Nanobody mutations at the surface of a ribonuclease P protein

How does a binder grip a surface where charged side chains lie beside nonpolar ones? This site on the ribonuclease P protein component from Actinomycetes mixes arginine-bearing strands with loops containing proline, leucine and glycine. A partner must cover nonpolar surface while leaving charges and backbone groups with either water or a hydrogen-bonding partner.

Target sequence: MLPTENRLRRREDFATAVRRGRRAGRPLLVVHLRSGDTDPHVTGETVPPPRAGFVVSKAVGGAVVRTAVKRRLRHLVRDRLAQLPPGSLVVVRALPGAGDADHAQLARDLDAALQRLLGGGAR

Starting nanobody sequence: QLQLVESGGGLVQAGGSLRLSCTASGSAWRMGWFRQGPGKEREFVAVIVVDSGRTYYVDSVKGRFTISRDNAKNTLYLQMNSLKSEDTAVYYCAASPEYAGPDSEYWGKGTRVTVSS

A model of the two together, with the target as the first chain:
Amino acid sequence: MLPTENRLRRREDFATAVRRGRRAGRPLLVVHLRSGDTDPHVTGETVPPPRAGFVVSKAVGGAVVRTAVKRRLRHLVRDRLAQLPPGSLVVVRALPGAGDADHAQLARDLDAALQRLLGGGAR
Amino acid sequence: QLQLVESGGGLVQAGGSLRLSCTASGSAWRMGWFRQGPGKEREFVAVIVVDSGRTYYVDSVKGRFTISRDNAKNTLYLQMNSLKSEDTAVYYCAASPEYAGPDSEYWGKGTRVTVSS
């Protein structure tokens, strides 16, 4: 669902986004955002595209429900990749209640969280 | 660590009203209500983000149930109106404490609500 280059895969990168990033909590999800160094002059290397990872709390439901919620969140983030800064790590965590939520509510929570993280503190 | 105590459950006739309370022993950024009916999995009812007051309800209770919070008493409420037999369940308070990690959810022991026909 997400392009391969936009997938967060390493456990260390999940931990970095969660522990060292900023977070925004909404009724049905939390977003963690860790900004990377986007200045090629500083790093000397090409800045990677943004990468997103997904975690679904066990309290959301059984395995079938959690898989469906994770797939929905991947779809929502895919449609919003252009908003994410180059070099960033994003983790979206579904919370209890997300399994019963409609698509529009998940989208509103995701958008509100991203707006807070990208508009308020990115600078 | 975070302790949640529910109260207010009981027997009520269909169409009636009941108010549940949940007192928390510490700070949470998000609190909610879940329920488990006979032979069913636990299901979401409503949630509130403490600082903003933002809420979300499962469709089956919209317009009938209202989640609210008294910040001074650290107490969560669920006002249940127009009760139906389908609302019969054990109702659980849940909280996401600020000091715990992102996967830490705390749960009360529940309070039983029975809606008679």
């Amino acid at each position: 669902m997400l392009p391969t280059e936009n997938r967060l895969r390493r456990r260390e990168d999940f931990a970095t986004a969660v522990r060292r990033g900023r977070r925004a909590g909404r009724p049905l999800l939390v977003v963690h955002l860790r900004s990377g160094d986007t200045d090629p002059h500083v790093t000397g290397e090409t800045v990677p595209p943004p990468r997103a990872g997904f975690v679904v709390s066990k309290a959301v439901g059984g395995a079938v429900v959690r898989t469906a919620v994770k797939r929905r969140l991947r779809h929502l983030v895919r449609d919003r990749l252009a908003q994410l800064p180059p070099g960033s790590l994003v983790v979206v965590r579904a919370l209890p209640g997300a399994g019963d939520a409609d698509h529009a509510q998940l989208a509103r929570d995701l958008d509100a969280a991203l707006q807070r993280l990208l508009g308020g503190g990115a600078r | 660590q975070l302790q949640l105590v529910e109260s207010g459950g009981g027997l009520v006739q269909a169409g009636g009203s009941l108010r549940l309370s949940c007192t928390a022993s510490g700070s949470a950024w998000r609190m909610g209500w879940f329920r488990q009916g006979p032979g069913k999995e636990r299901e979401f009812v409503a949630v509130i983000v403490v600082d903003s007051g933002r809420t979300y309800y499962v469709d089956s209770v919209k317009g009938r149930f209202t989640i609210s919070r008294d910040n001074a008493k650290n107490t969560l409420y669920l006002q249940m109106n127009s009760l139906k037999s389908e609302d019969t369940a054990v109702y659980y308070c849940a909280a996401s404490p600020e000091y715990a990690g992102p996967d830490s959810e705390y749960w009360g022991k529940g309070t039983r609500v029975t809606v008679s026909s």

Residues are numbered sequentially along each chain, without an antibody numbering scheme. All structures here, and all gains, losses and neutral effects, are computed estimates rather than measurements. Each design is made from, and compared with, the current lead, which at first is the starting nanobody.

Is the valine 49 to proline variant a weaker or stronger partner for the target?

Prediction: Much weaker, it appears. The binder's Val49 rests against target Arg26 and Pro27, whereas the proline design has no reliable placement. Proline restricts the backbone and lacks an amide hydrogen, so it may distort this part of the nanobody.

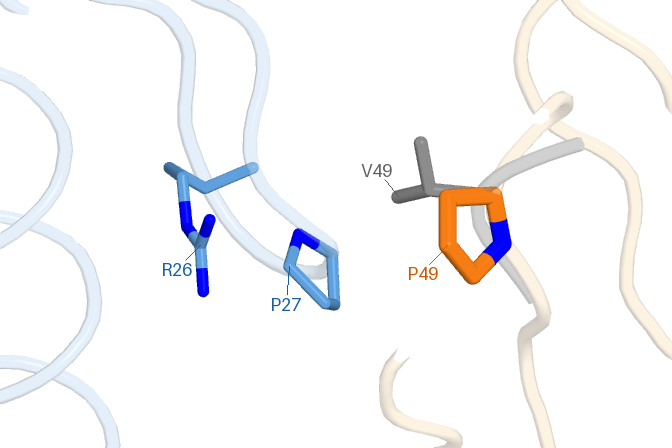
Valine 49 to proline, overlaid on the earlier pose, with the old side chain gray, the new one orange, and target Arg26 and Pro27 blue. In every panel, a dashed line is a polar contact in that particular model; the discussion ignores those that don't recur across predictions.

Does the design with valine 49 to methionine and arginine 54 to alanine retain less affinity than the current lead?

Prediction: No, it is expected to hold more, and it becomes the current lead. Met49 keeps valine's contacts with target Arg26 and Pro27 and also reaches Gly25. Ala54 makes no lasting contact, but the mutation removes a positive charge from beside target Arg26. Wider packing, reduced repulsion or both could be responsible.

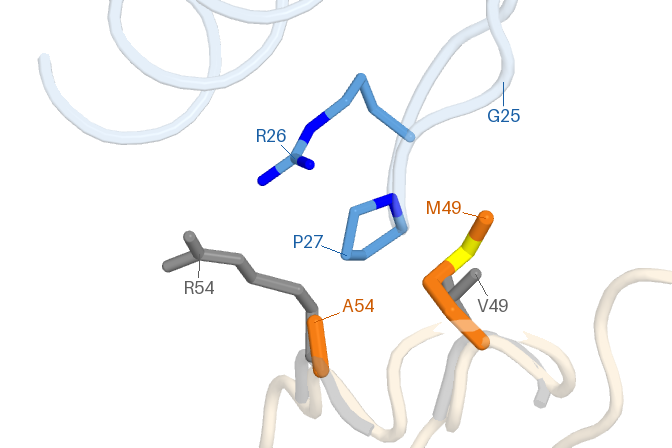
Valine 49 to methionine and arginine 54 to alanine, with target Gly25, Arg26 and Pro27.

How would valine 47 to leucine change the interaction with the target?

Prediction: It would weaken it greatly in the model. Val47 sits against target Pro27, and with leucine no dependable binding arrangement emerges. Both side chains are nonpolar, so leucine's extra length or different branching is the likely problem.

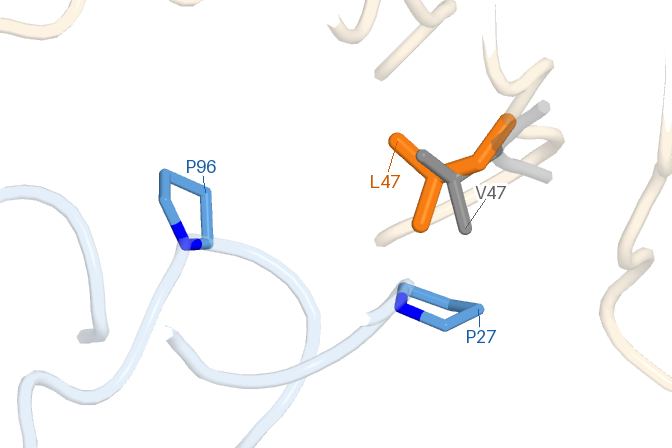
Valine 47 to leucine, with target Pro27 and Pro96.

Is there any binding benefit from valine 47 to tyrosine together with glutamate 98 to phenylalanine?

Prediction: None. The pair is a large predicted liability. In the lead, Val47 meets target Pro27 and Glu98 grazes target Arg23, but the variant's position is uncertain. Crowding by tyrosine would fit the leucine result, although Phe98 may share the blame.

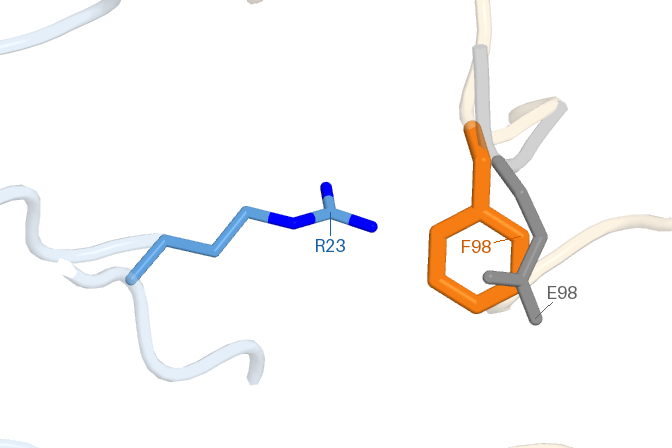
Glutamate 98 to phenylalanine, overlaid on the earlier pose, with target Arg23.

Briefly, what does methionine 49 to lysine do to binding?

Prediction: It severely impairs modelled binding. Met49 lies across target Gly25, Arg26 and Pro27, while the lysine design finds no convincing fit. Lysine is similarly long and flexible, but its positive charge is probably unwelcome beside target Arg26.

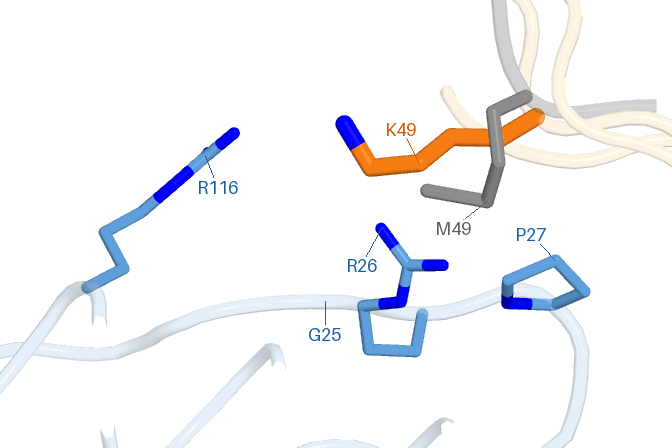
Methionine 49 to lysine, with target Gly25, Arg26, Pro27 and Arg116.

Is the methionine 49 to isoleucine variant a weaker or stronger partner?

Prediction: Apparently neither, so the lead keeps methionine. Ile49 retains target Arg26 and Pro27 but gives up Gly25, and elsewhere binder Asp59 comes near the similarly charged target Asp102. A branched nonpolar side chain seems adequate here, even without the reach to Gly25.

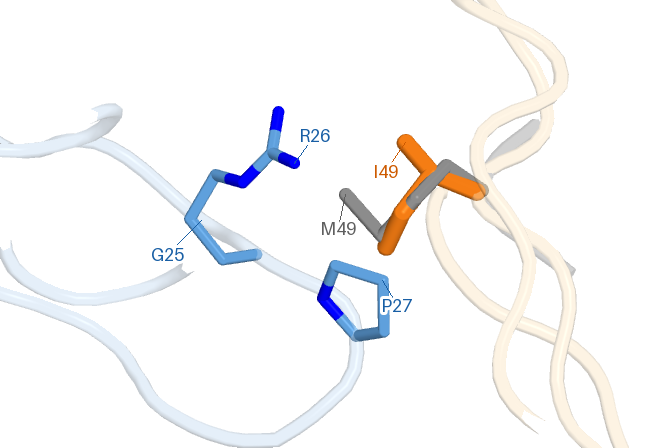
Methionine 49 to isoleucine, with target Gly25, Arg26 and Pro27.

Does the design with tryptophan 29 to glutamine and arginine 30 to methionine retain less affinity than the current lead?

Prediction: Yes, it is expected to retain far less. Trp29 covers target Gly25, Val30 and Leu95, while Arg30 leans on target Leu95 and hydrogen-bonds to the backbone of Pro27 and Pro96. The variant cannot be placed reliably. It loses a broad ring and a hydrogen-bond donor together, so their costs cannot be separated.

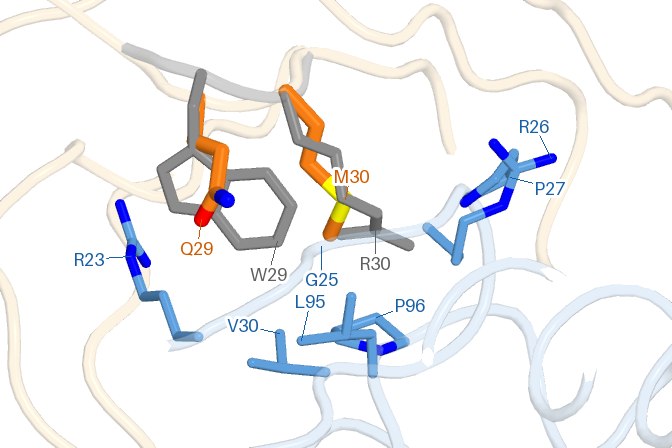
Tryptophan 29 to glutamine and arginine 30 to methionine, overlaid on the earlier pose, with target residues including Gly25, Pro27, Val30, Leu95 and Pro96.

How would proline 102 to glycine change the interaction?

Prediction: It likely wouldn't change it, and the lead keeps proline. The binder's Pro102 contacts target Val18 and Arg93 and makes a backbone hydrogen bond with the latter, whereas glycine only brushes Arg93. Those contacts may contribute little, or added flexibility may offset their loss.

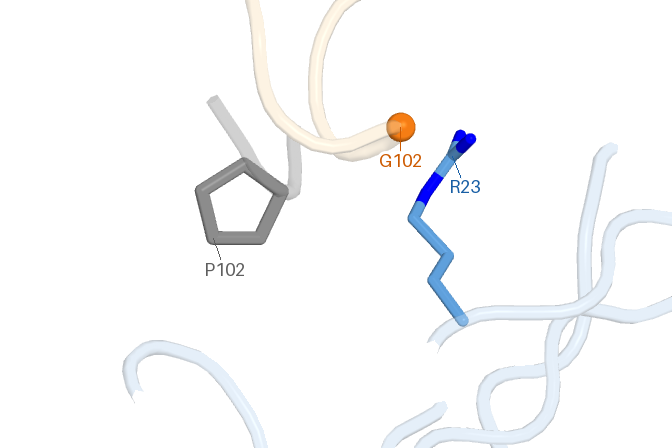
Proline 102 to glycine, with the earlier binder overlaid on the new pose and target Arg23 shown.

Is there any binding benefit from arginine 30 to leucine?

Prediction: None. It is a major computed liability. Leucine might replace arginine's packing against target Leu95, but its side chain cannot hydrogen-bond to the backbone of Pro27 and Pro96. That may be why no well-defined complex results.

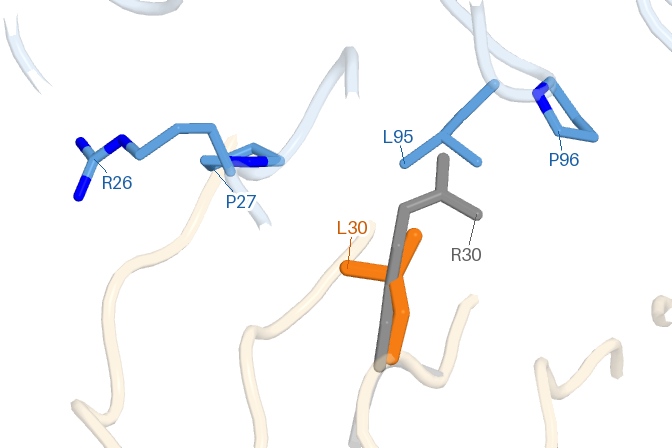
Arginine 30 to leucine, overlaid on the earlier pose, with target Arg26, Pro27, Leu95 and Pro96.

In brief, how does aspartate 51 to tyrosine affect binding?

Prediction: It sharply impairs computed binding. Neither residue keeps a steady contact with the target, although binder Pro102 loses its packing against target Arg93. The contacts do not explain so large a drop.

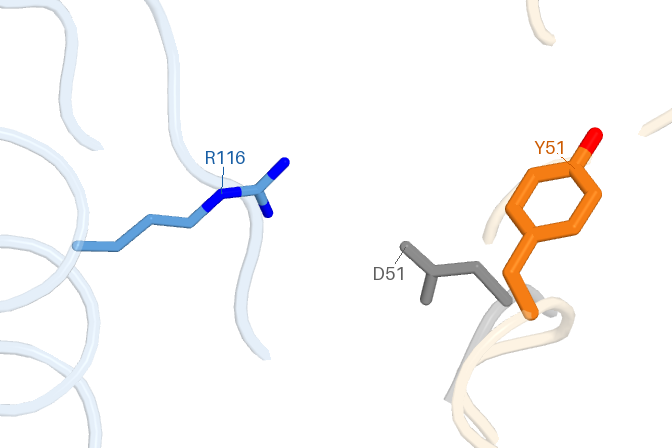
Aspartate 51 to tyrosine, with target Arg116.

Is the arginine 30 to methionine variant a weaker or stronger partner?

Prediction: Far weaker, it appears. Methionine offers a long chain but cannot donate arginine's hydrogen bonds to the backbone of target Pro27 and Pro96, and the design has no settled position. This mutation is therefore damaging even with the binder's Trp29 intact.

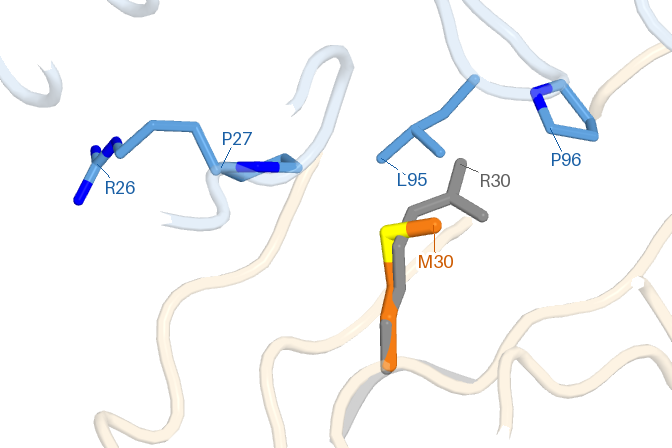
Arginine 30 to methionine, overlaid on the earlier pose, with target Arg26, Pro27, Leu95 and Pro96.

Does the glycine 101 to alanine variant retain less affinity than the current lead?

Prediction: No, it holds more in the model and becomes the current lead. The binder's Gly101 has no lasting contact, and alanine only skims target Arg93. Nearby, however, binder Tyr99 now lies against target Arg23 and Gly25, and binder Asp103 hydrogen-bonds to the backbone of target Lys58. Being less flexible than glycine, alanine may steady the loop and so position its neighbors.

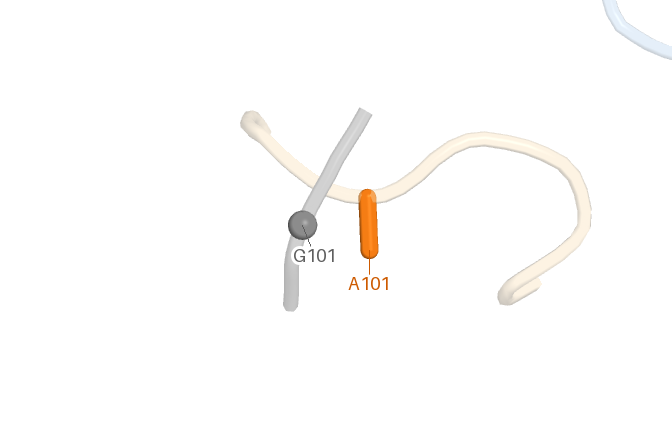
Glycine 101 to alanine, with no target residue near enough to draw.

How would arginine 30 to leucine together with alanine 101 to glutamate change the interaction?

Prediction: They would be expected to weaken it greatly. The lead's Arg30 bonds to the target backbone and its Ala101 lightly touches target Arg93, but the variant has no trustworthy placement. Leu30 is already very costly alone, so glutamate's own effect is unclear, beyond failing to rescue it.

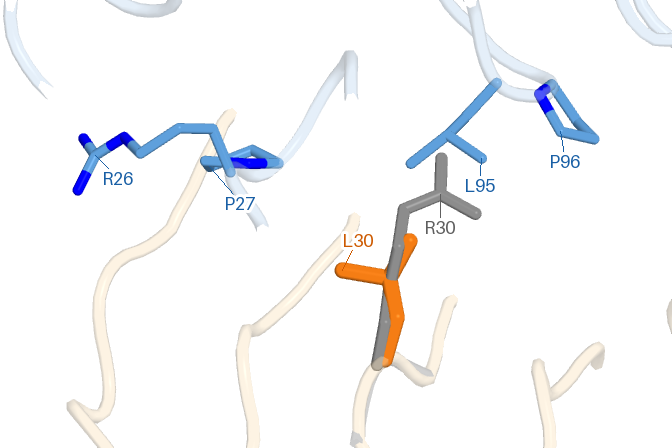
Arginine 30 to leucine, overlaid on the earlier pose, with target Arg26, Pro27, Leu95 and Pro96.

Is there any binding benefit from alanine 54 to valine?

Prediction: Yes, a predicted benefit, making this design the current lead. Ala54 just reaches target Pro27, whereas valine settles against its ring. The two extra methyl groups plausibly add nonpolar contact without restoring the positive charge that arginine places near target Arg26.

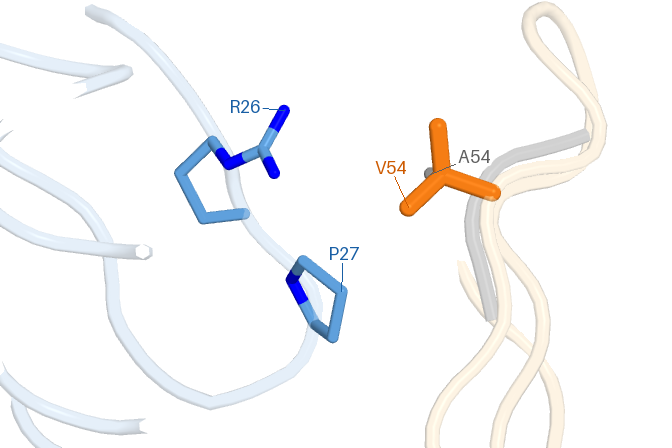
Alanine 54 to valine, with target Arg26 and Pro27.

Briefly, what does arginine 30 to glycine do to binding?

Prediction: It greatly impairs modelled binding. In this lead, Arg30 presses against target Pro27 and Leu95 as well as bonding to the target backbone. Glycine removes the entire side chain and may also loosen the binder's backbone, and no clear binding mode remains.

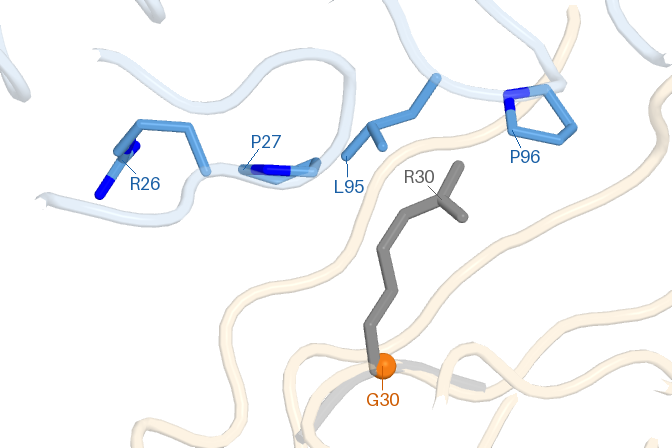
Arginine 30 to glycine, overlaid on the earlier pose, with target Arg26, Pro27, Leu95 and Pro96.

Is the arginine 30 to asparagine variant a weaker or stronger partner?

Prediction: Much weaker, it appears, with its position on the target unresolved. Asparagine can donate hydrogen bonds, but it is neutral and probably too short to bridge the backbone of target Pro27 and Pro96 as arginine does.

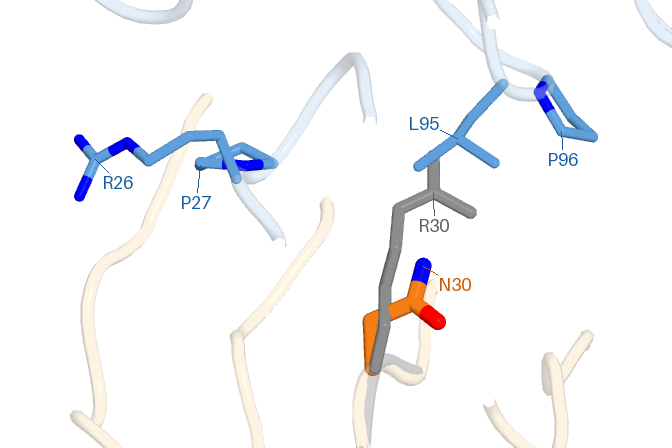
Arginine 30 to asparagine, overlaid on the earlier pose, with target Arg26, Pro27, Leu95 and Pro96.

Does the design with tryptophan 29 to phenylalanine and methionine 49 to valine retain less affinity than the current lead?

Prediction: Yes, it is computed to retain less. Phe29 meets target Gly25, Val30 and Leu95 as tryptophan does, while Val49 keeps target Arg26 and Pro27 but misses Gly25. Binder Phe34 and Tyr99 lose target Gly97 and Arg23, respectively. In return, binder Tyr56 reaches target Pro27, binder Glu98 forms a salt bridge with target Arg23, and binder Asp59 no longer lies near target Asp102. The smaller side chains may fill the interface less fully, but neither mutation can be singled out.

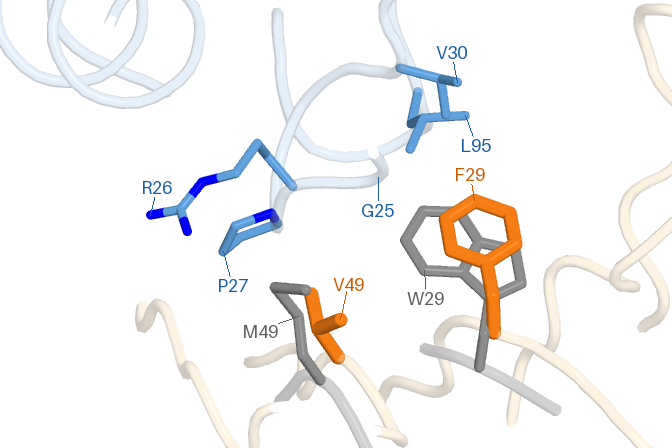
Tryptophan 29 to phenylalanine and methionine 49 to valine, with target Gly25, Arg26, Pro27, Val30 and Leu95.

How would arginine 30 to tyrosine change the interaction?

Prediction: It would weaken it greatly in the model. Tyr30 rests on target Leu95 and Pro96 but lacks arginine's hydrogen bonds to the backbone. Binder Trp29, Phe34 and Phe44 also lose packing against target Gly25, Gly97 and Asp100, respectively. Binder Tyr56 gains target Pro27, and binder Glu105 hydrogen-bonds to target Ser57, but these additions seem too little to compensate.

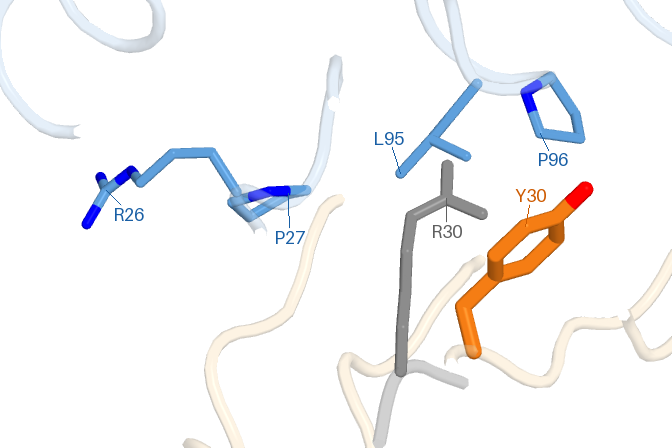
Arginine 30 to tyrosine, with target Arg26, Pro27, Leu95 and Pro96.

The best design in the series differs from the start by valine 49 to methionine, arginine 54 to valine and glycine 101 to alanine. It is predicted to bind far better than the starting nanobody, and its interface is modelled with confidence.

Final nanobody sequence: QLQLVESGGGLVQAGGSLRLSCTASGSAWRMGWFRQGPGKEREFVAVIMVDSGVTYYVDSVKGRFTISRDNAKNTLYLQMNSLKSEDTAVYYCAASPEYAAPDSEYWGKGTRVTVSS

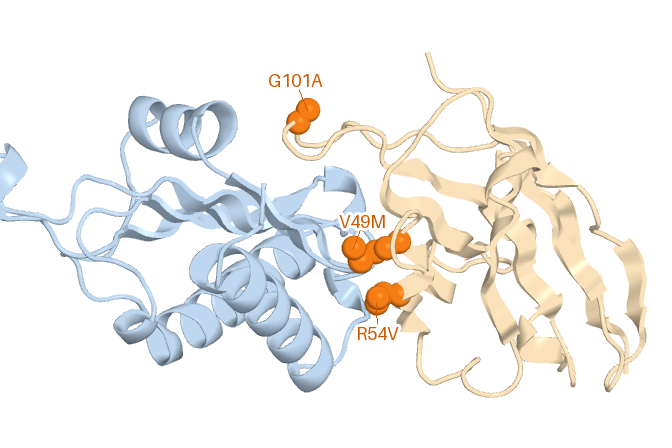
The whole final complex, with the target pale blue, the binder pale orange and side chains that differ from the start as orange spheres.

The predictions favor a binder that surrounds the target's Pro27 and Leu95 to Gly97 loops with nonpolar groups while hydrogen-bonding to their backbone. The binder's Arg30 does both, and leucine, methionine, glycine, asparagine and tyrosine all fall far short there. Around target Pro27, the preferred binder residues are a compact valine at 47, methionine or isoleucine at 49, and valine at 54.

Aromatic binder residues Trp29, Phe34, Phe44, Tyr56, Tyr99 and Trp107 extend the modelled interface, although none is varied alone. In the binder's long loop, alanine is favored over glycine at 101, while 102 accepts proline or glycine. The predictions argue against positive charge near target Arg26 and, on the binder, against proline at 49, extra bulk at 47, tyrosine in place of Asp51 and, most consistently, the loss of Arg30.